Side-chain edits to a minibinder against a Kribbella SH3 domain-containing protein

The binder covers a surface of strands and loops on an SH3 domain-containing protein from Kribbella. Much of this surface lies near the target's C-terminus, where nonpolar side chains sit beside charged ones. All structures and effects described here are computed predictions, not measurements.

Target sequence: MSRLVNIGRVVAGTALAASSLAVINVSSAHAIDCSQSFPDNSPNSVLIAKPDSAYHTGPGAACAVKDHRSGQANILCYKFNEFGHRWFYARDLSTPNLTGWIWEGNTEGIAGVQPRRCGA

Starting binder, 83 residues: MLLFTLNLDDRDLSPEEFRKEVTRQLKEFFRRAGLPVESITYRTKERDGRTVTAFEVRLKSGTRYYFEFLDGGRRRRPFVALA

Modelled complex:
């Protein structure tokens, strides 16, 4: 029995079949953990955030925005999310300080000791 | 604490021009800091349709500094980083 046949049977439902589309979305619940945090080990790595860059609760655009910052932040570690996008877990150096996840594309670059993968 | 500043013109540099200029400025930075350089190497990486140029500066002491630049050659602002 093919998986397409099983999916077709779910779609055959009425307005409750739209609730079955929520079942289709269940597998995406494993995509990104939006509550990840990691130790601050006093790293010698920095990133330069582009103006007004979003810091998120987790390593994905779908994760809530905590705040926006510009300029230098310490890189604590990095991850690639399921889409292959590199995200930095970073502590901004402005006042008040902010720790969160910033997408590589919202940076101008990095400098210092080579950053480590989170959990390594 | 070492402060590296990269200052490029308002115009785009070719990839080769960018790499040469960054190498020149890194050499001068470490020379002024009194940190003898053994080598400077670079690699170009592609991520998310973006070009990332990564430089590794190996000092004679064995210490290594790492610099990555997104969308190299398109700098209108100084890149300023503490190391």
């Amino acid at each position: 029995m093919s998986r397409l046949v099983n999916i077709g049977r779910v779609v055959a439902g009425t307005a409750l079949a739209a609730s079955s589309l929520a079942v289709i979305n269940v597998s995406s619940a494993h995509a990104i953990d939006c509550s990840q945090s990691f130790p601050d080990n006093s790293p010698n790595s920095v990133l330069i955030a582009k103006p007004d860059s979003a810091y998120h609760t987790g390593p994905g655009a779908a994760c809530a925005v905590k705040d926006h910052r510009s300029g230098q932040a310490n890189i604590l570690c990095y991850k690639f999310n399921e889409f292959g996008h590199r995200w930095f877990y970073a502590r901004d150096l402005s006042t008040p300080n902010l720790t969160g996840w910033i997408w590589e594309g919202n940076t101008e670059g990095i400098a210092g000791v080579q950053p480590r993968r989170c959990g390594a | 604490m070492l402060l590296f500043t990269l200052n490029l013109d308002d115009r785009d540099l070719s990839p080769e021009e960018f790499r040469k200029e960054v190498t020149r400025q890194l050499k001068e930075f470490f020379r002024r800091a009194g940190l003898p350089v053994e080598s400077i190497t670079y690699r170009t990486k592609e991520r998310d349709g973006r070009t990332v140029t990564a430089f590794e500066v190996r000092l004679k002491s064995g210490t290594r500094y790492y610099f990555e630049f997104l969308d190299g050659g398109r700098r209108r602002r100084p890149f300023v980083a503490l190391a």

The binder's fourth strand forms backbone hydrogen bonds with the target's Glu108, Ile110 and Gly112. Each design is made from the best design so far and compared with it.

The first design has asparagine in place of the binder's Asp48 and leucine in place of Tyr65. Asp48, in a loop, grazes the target's His85 and Trp103, while Tyr65, on the fourth strand, grazes Gly112. Introduced together, the edits are a predicted setback for binding and are dropped. Asn48 packs against His85, and Leu65 lightly touches Gly112 and Val113. The binder also shifts, separating its Tyr66 from the target's Pro115 and its Phe79 from Gly109. These losses may outweigh the new contacts, but neither edit can be singled out.

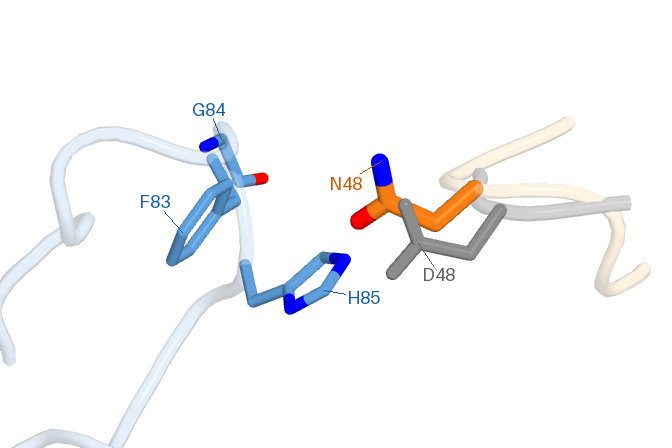
Asparagine in place of Asp48 near the target's Gly84 and His85, with the old binder laid onto the new pose, the old side chain gray, the new one orange and target residues blue. In every panel, a dashed line is a polar contact in that particular model; the text counts only contacts that most of the models share.

The next design puts tryptophan in place of Tyr66 and alanine in place of Glu68, both on the fourth strand. Tyr66 packs against the target's Ile110, Gln114 and Pro115, and its backbone bonds to Gly112. Glu68 forms a salt bridge with the target's Arg86 and meets Ile110 through packing and a backbone bond. This form is predicted to grip the target far less tightly and is discarded. No reliable binding pose emerges. Either the larger ring or the missing carboxylate could be responsible.

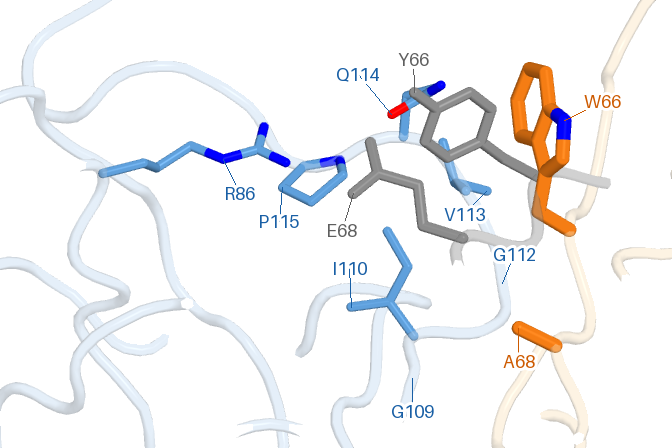
Tryptophan in place of Tyr66 and alanine in place of Glu68, with the target's Arg86, Ile110, Gln114 and Pro115.

Isoleucine in place of Val52 enlarges a third-strand residue that only brushes the target's Glu104. Predicted engagement of the target intensifies, and this becomes the best design so far. Ile52 brushes both Arg86 and Glu104, while the binder's Leu70 stops packing on Glu104. The added carbon may fill a little space, although such faint contacts do not really explain the gain.

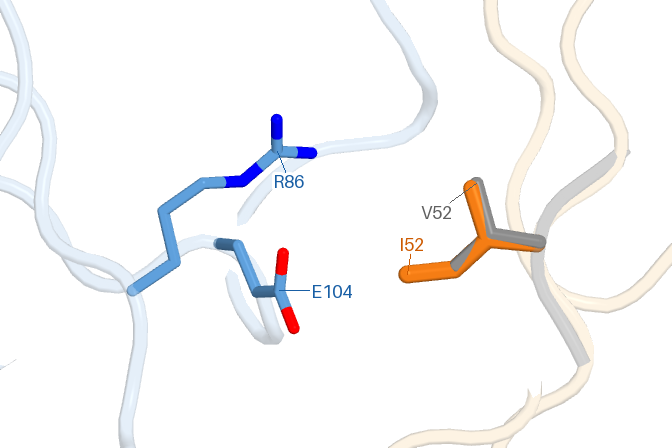
Isoleucine in place of Val52, with the target's Arg86 and Glu104.

Tyrosine in place of Arg47 comes next, together with valine in place of Tyr66. Arg47, on the second strand, packs on the target's Phe80 and forms a salt bridge with Glu104, although it lies near the like-charged Arg86. Tyr66 rests on Ile110, Gln114 and Pro115. The calculation suggests much poorer binding, and neither edit is kept. Tyr47 packs on the target's His85, Trp103 and Glu104 and hydrogen bonds to Trp103, but cannot form the salt bridge. Val66 keeps the backbone bond to Gly112 yet no longer reaches Pro115. Either loss may contribute.

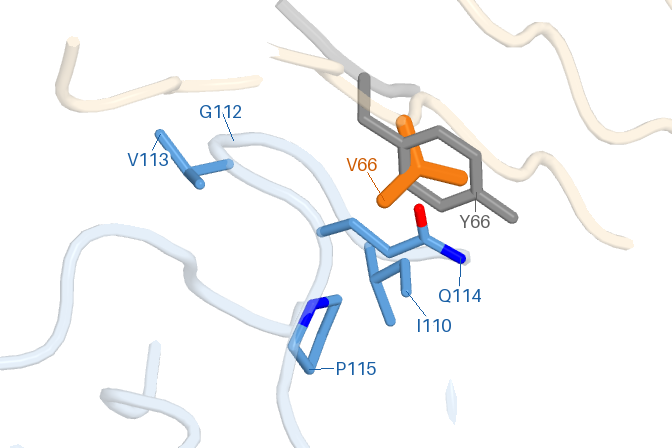
Valine in place of Tyr66, with the target's Ile110, Gly112, Gln114 and Pro115.

Isoleucine in place of Tyr65 alters only the residue that grazes the target's Gly112. The predicted effect is strongly unfavorable, so tyrosine stays. Ile65 packs more closely on Gly112, but the binder loses the salt bridge from Arg75 to the target's Glu108 and the backbone bond from Leu82 to Gln72. Since the design containing Leu65 also fares worse, the aromatic ring may help position this strand, though its direct contact does not explain so large an effect.

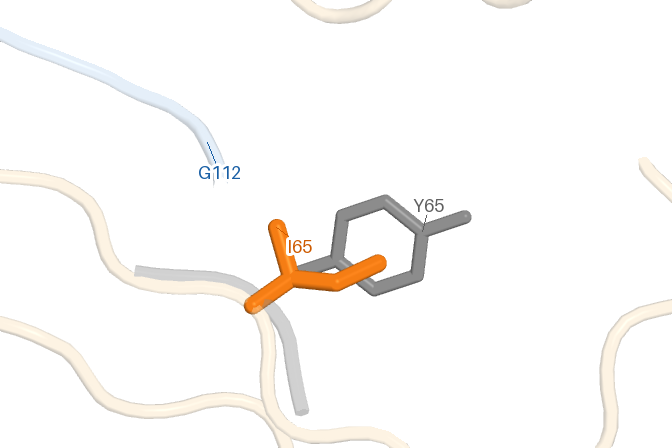
Isoleucine in place of Tyr65, with the target's Gly112.

Further along the strand, a design has tyrosine in place of Leu70, which packs on the target's Gly105 and Glu108 and bonds to the Glu108 backbone. This edit is a modelled setback for binding and is not retained. Tyr70 keeps the backbone bond, hydrogen bonds to the target's Arg86 and packs on Glu104, Thr107, Glu108 and Gly109. A broader set of contacts is therefore no guarantee of improvement. The ring may crowd these polar groups or compete with the binder's Glu68 for Arg86.

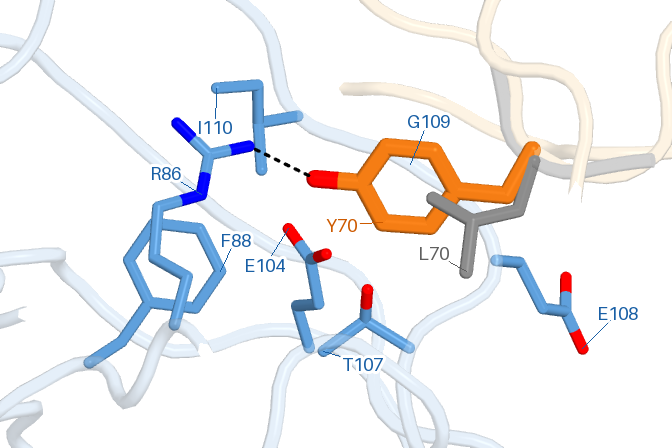
Tyrosine in place of Leu70, with the target's Arg86, Glu104, Thr107, Glu108 and Gly109.

Tryptophan in place of Glu56 is paired with valine in place of Leu82. Glu56, on the third strand, has no lasting contact with the target, and Leu82, on the fifth, bonds through its backbone to the target's Gln72. This form is expected to grip more tightly and becomes the best design so far, with Ile52 also in place. Trp56 hydrogen bonds to the target's Gln114, Val82 preserves the bond to Gln72, and the binder's Arg50 gains a salt bridge with Glu104. The indole extends the interface and valine generally suits strands, so either edit or both may help.

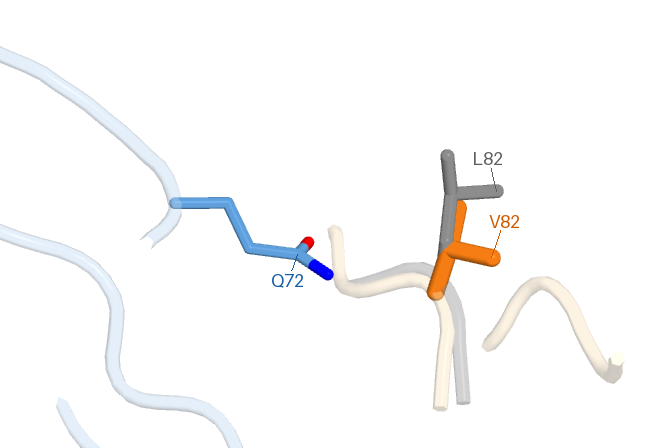
Valine in place of Leu82, with the target's Gln72.

Histidine in place of Arg50 shortens a third-strand side chain that packs on the target's Trp103 and Gly105 and pairs with Glu104. Computed engagement persists about unchanged, and arginine is retained. His50 still packs on Trp103 but lacks the salt bridge, while the binder's Leu70 picks up contact with Gly105. This charge pair appears dispensable, perhaps because the binder's Arg47 also lies by Glu104.

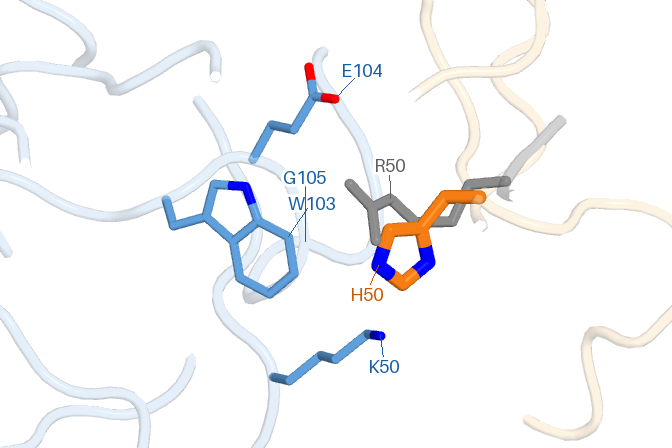
Histidine in place of Arg50, with the target's Trp103, Glu104 and Gly105.

Another design has glutamate in place of Arg75 and arginine in place of Phe79. Arg75, in a loop, holds the target's Glu108 by a salt bridge, packing and a hydrogen bond to its backbone. Phe79, on the fifth strand, packs on the target's Ile48, Gly109 and Ala111. The prediction points to far poorer binding, and both edits are dropped. The binder shifts, Glu75 makes no steady contact and Arg79 only skims Ile48. Repulsion from Glu108 and a charge on a nonpolar patch are both plausible causes.

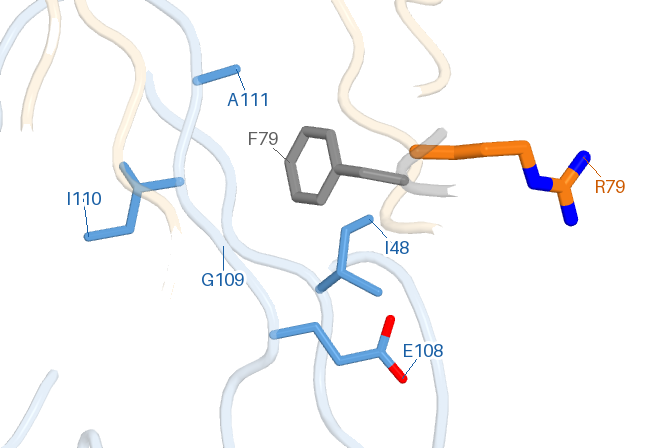
Arginine in place of Phe79, with the target's Ile48, Gly109 and Ala111.

Leucine in place of Tyr66 removes the ring that lies against the target's Ile110, Gln114 and Pro115. The modelled effect is unfavorable, and tyrosine remains. Leu66 keeps the backbone bond to Gly112 and the contact with Gln114, but loses Ile110 and Pro115. The binder's Trp56 exchanges its hydrogen bond to Gln114 for packing, and Arg50 loses its salt bridge. Leucine is probably too short to span this site.

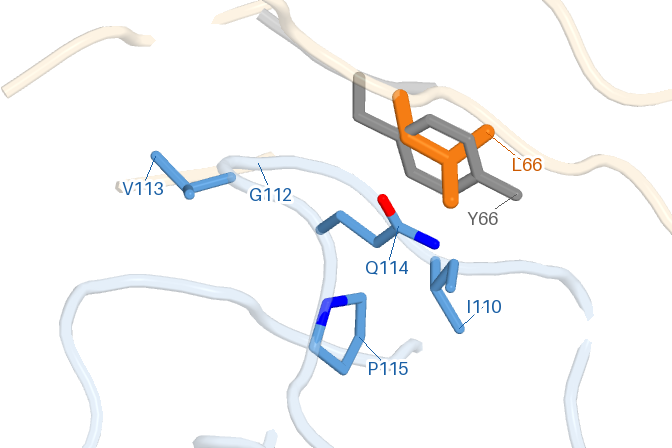
Leucine in place of Tyr66, with the target's Ile110, Gly112, Gln114 and Pro115.

Phenylalanine in place of Tyr66 removes only the hydroxyl from the same side chain. Introduced into this binder, it is a neutral change for predicted binding and is not carried forward. Phe66 reproduces the packing on the target's Ile110, Gln114 and Pro115 and the backbone bond to Gly112. Taken with the leucine result, this suggests that the flat ring does the work, consistent with the common packing of aromatic rings against proline.

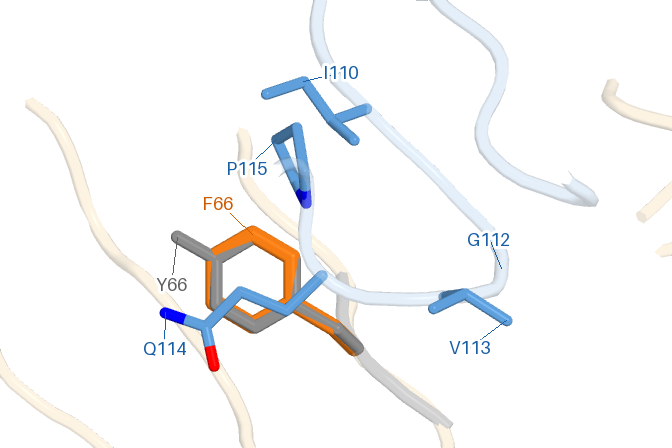
Phenylalanine in place of Tyr66, with the target's Ile110, Gly112, Gln114 and Pro115.

Arginine in place of Glu68 reverses the charge of the residue that pairs with the target's Arg86 and lies against Ile110. This form is predicted to hold the target far less tightly and is set aside. It yields no dependable pose. The edit removes a salt bridge and would bring two positive charges together, and either could unsettle the interface.

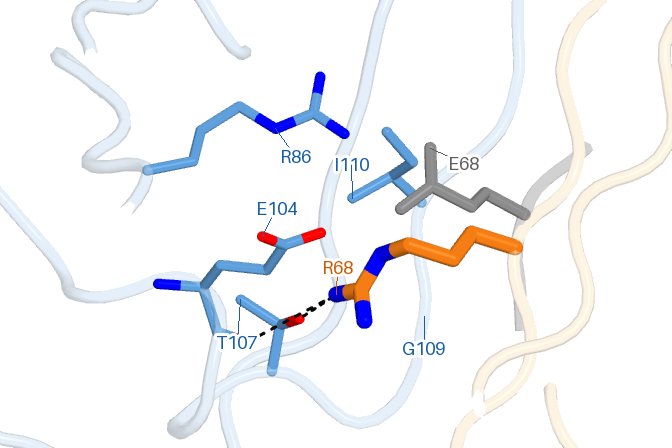
Arginine in place of Glu68, with the target's Arg86, Glu104 and Ile110.

Glycine in place of Glu68 removes the side chain that meets the target's Arg86 and Ile110. Predicted engagement wanes sharply, so glutamate stays. Again the binder finds no reliable pose, so repulsion is not needed to produce the loss. Glycine may also loosen the strand, but all the designs with arginine, glycine or alanine here lack the carboxylate, which points to the Arg86 salt bridge as an anchor.

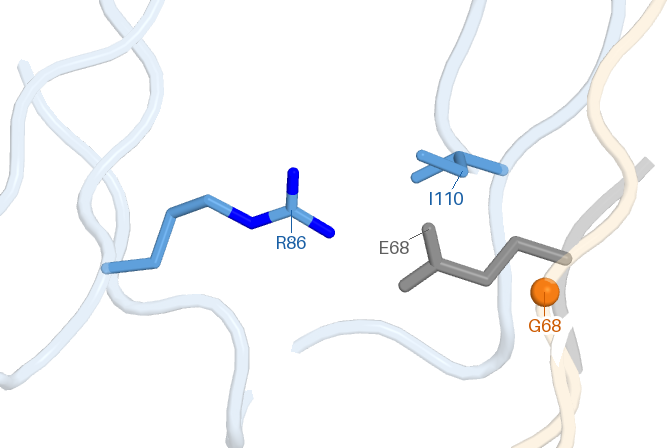
Glycine in place of Glu68, with the target's Arg86 and Ile110.

Glutamine in place of Asp48 is combined with valine in place of Phe79. Asp48 now lies near the target's like-charged Glu104, and Phe79 covers Ile48, Gly109 and Ala111. The calculation indicates much poorer binding, and the pair is discarded. Gln48 packs on the target's His85 and hydrogen bonds to it, while Val79 leaves the nonpolar patch and touches Gln72. Loss of the ring is a plausible cause, although neither position is edited alone in any design.

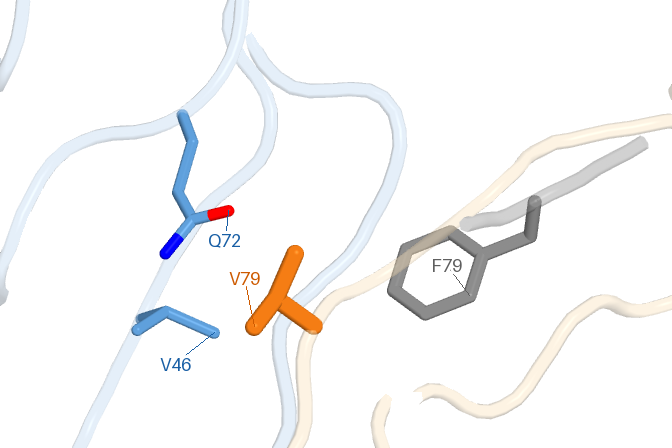
Valine in place of Phe79, with the target's Val46 and Gln72 and the old binder laid onto the new pose.

At the binder's C-terminus, leucine in place of Ala83 enlarges a residue that lightly touches the target's Val46, Ala111 and Gly112. The computed effect is favorable, making this the best design so far. Leu83 packs against Ala111. The longer side chain probably buries more nonpolar surface beside the patch that the binder's Phe79 covers.

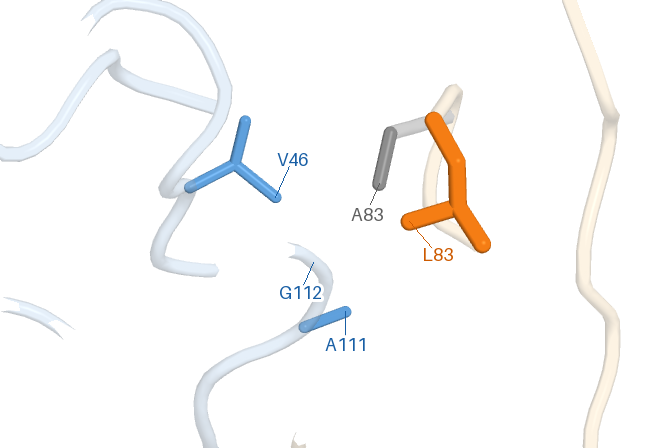
Leucine in place of Ala83, with the target's Val46, Ala111 and Gly112.

Arginine in place of Val80 adds a charge at a fifth-strand position that only skims the target's Ile48 and Gln72. This is a neutral change for predicted binding, and valine is kept. Arg80 makes the same faint contacts, suggesting that the side chain points mostly away from the target.

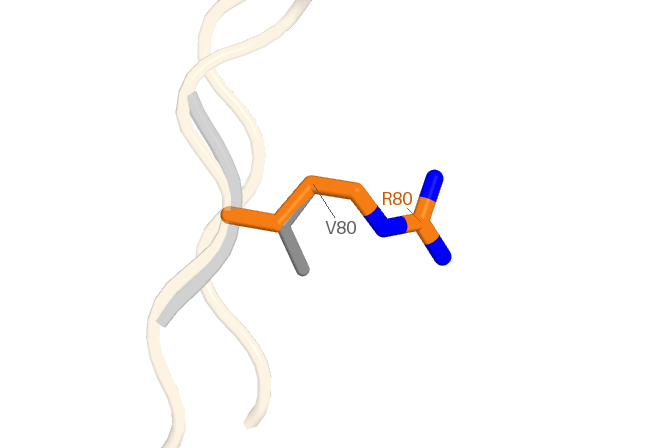
Arginine in place of Val80, with no target residue close enough to be drawn.

Alanine in place of Arg19 trims a residue in the binder's first helix that has no steady contact with the target. This form is expected to grip about as tightly and is not adopted. Ala19 likewise makes no lasting contact, which probably explains the tolerance. The binder's Arg47 stops packing on the target's Glu104, without evident cost.

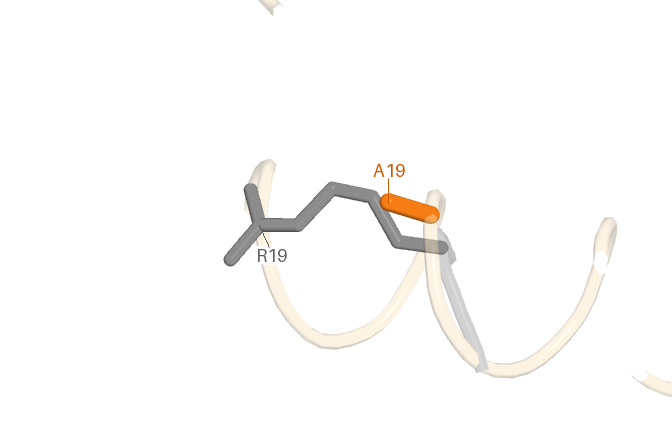
Alanine in place of Arg19, with no target residue close enough to be drawn.

Isoleucine in place of Val82 changes the residue whose backbone bonds to the target's Gln72. Modelled engagement is essentially unchanged, and valine remains. Ile82 makes the same bond, as leucine and valine do, so this contact seems indifferent to which of these side chains is present.

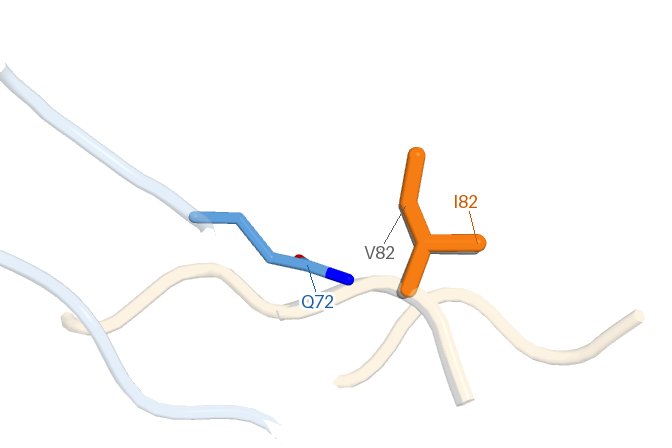
Isoleucine in place of Val82, with the target's Gln72.

The best design overall carries isoleucine in place of Val52, tryptophan in place of Glu56, valine in place of Leu82 and leucine in place of Ala83. It is predicted to bind far better than the starting binder, and its modelled interface is confident.

Final sequence: MLLFTLNLDDRDLSPEEFRKEVTRQLKEFFRRAGLPVESITYRTKERDGRTITAFWVRLKSGTRYYFEFLDGGRRRRPFVAVL

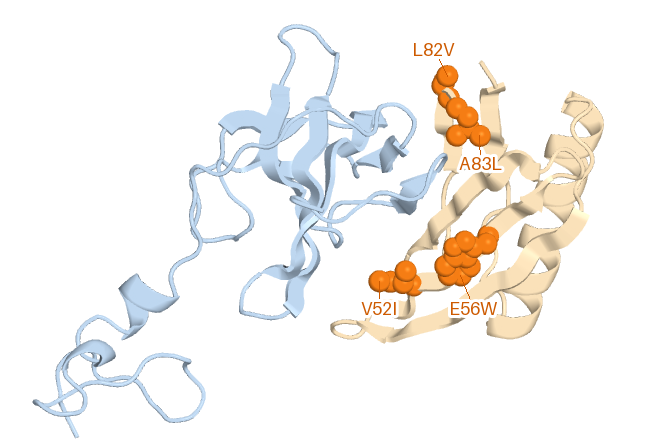
The final complex, with the target pale blue, the binder pale orange and side chains that differ from the start as orange spheres.

Against this target, the predictions favor a binder strand paired with the backbone of Glu108, Ile110 and Gly112. That strand does best with glutamate at position 68 facing the target's Arg86, tyrosine or phenylalanine at 66 over Ile110, Gln114 and Pro115, tyrosine at 65 and leucine at 70. Isoleucine at 52 and leucine at 83, beside the target's Ala111, each improve predicted binding, while tryptophan at 56 and valine at 82 do so as a pair. Paired edits give weaker evidence for keeping the binder's Phe79 on the nonpolar patch and its Arg47 and Arg75 against the target's Glu104 and Glu108. Binder positions 19, 50 and 80 tolerate the replacements tried. The predictions disfavor losing the acid at 68, exchanging the rings at 65 or 66 for aliphatic side chains, and placing tyrosine at 70.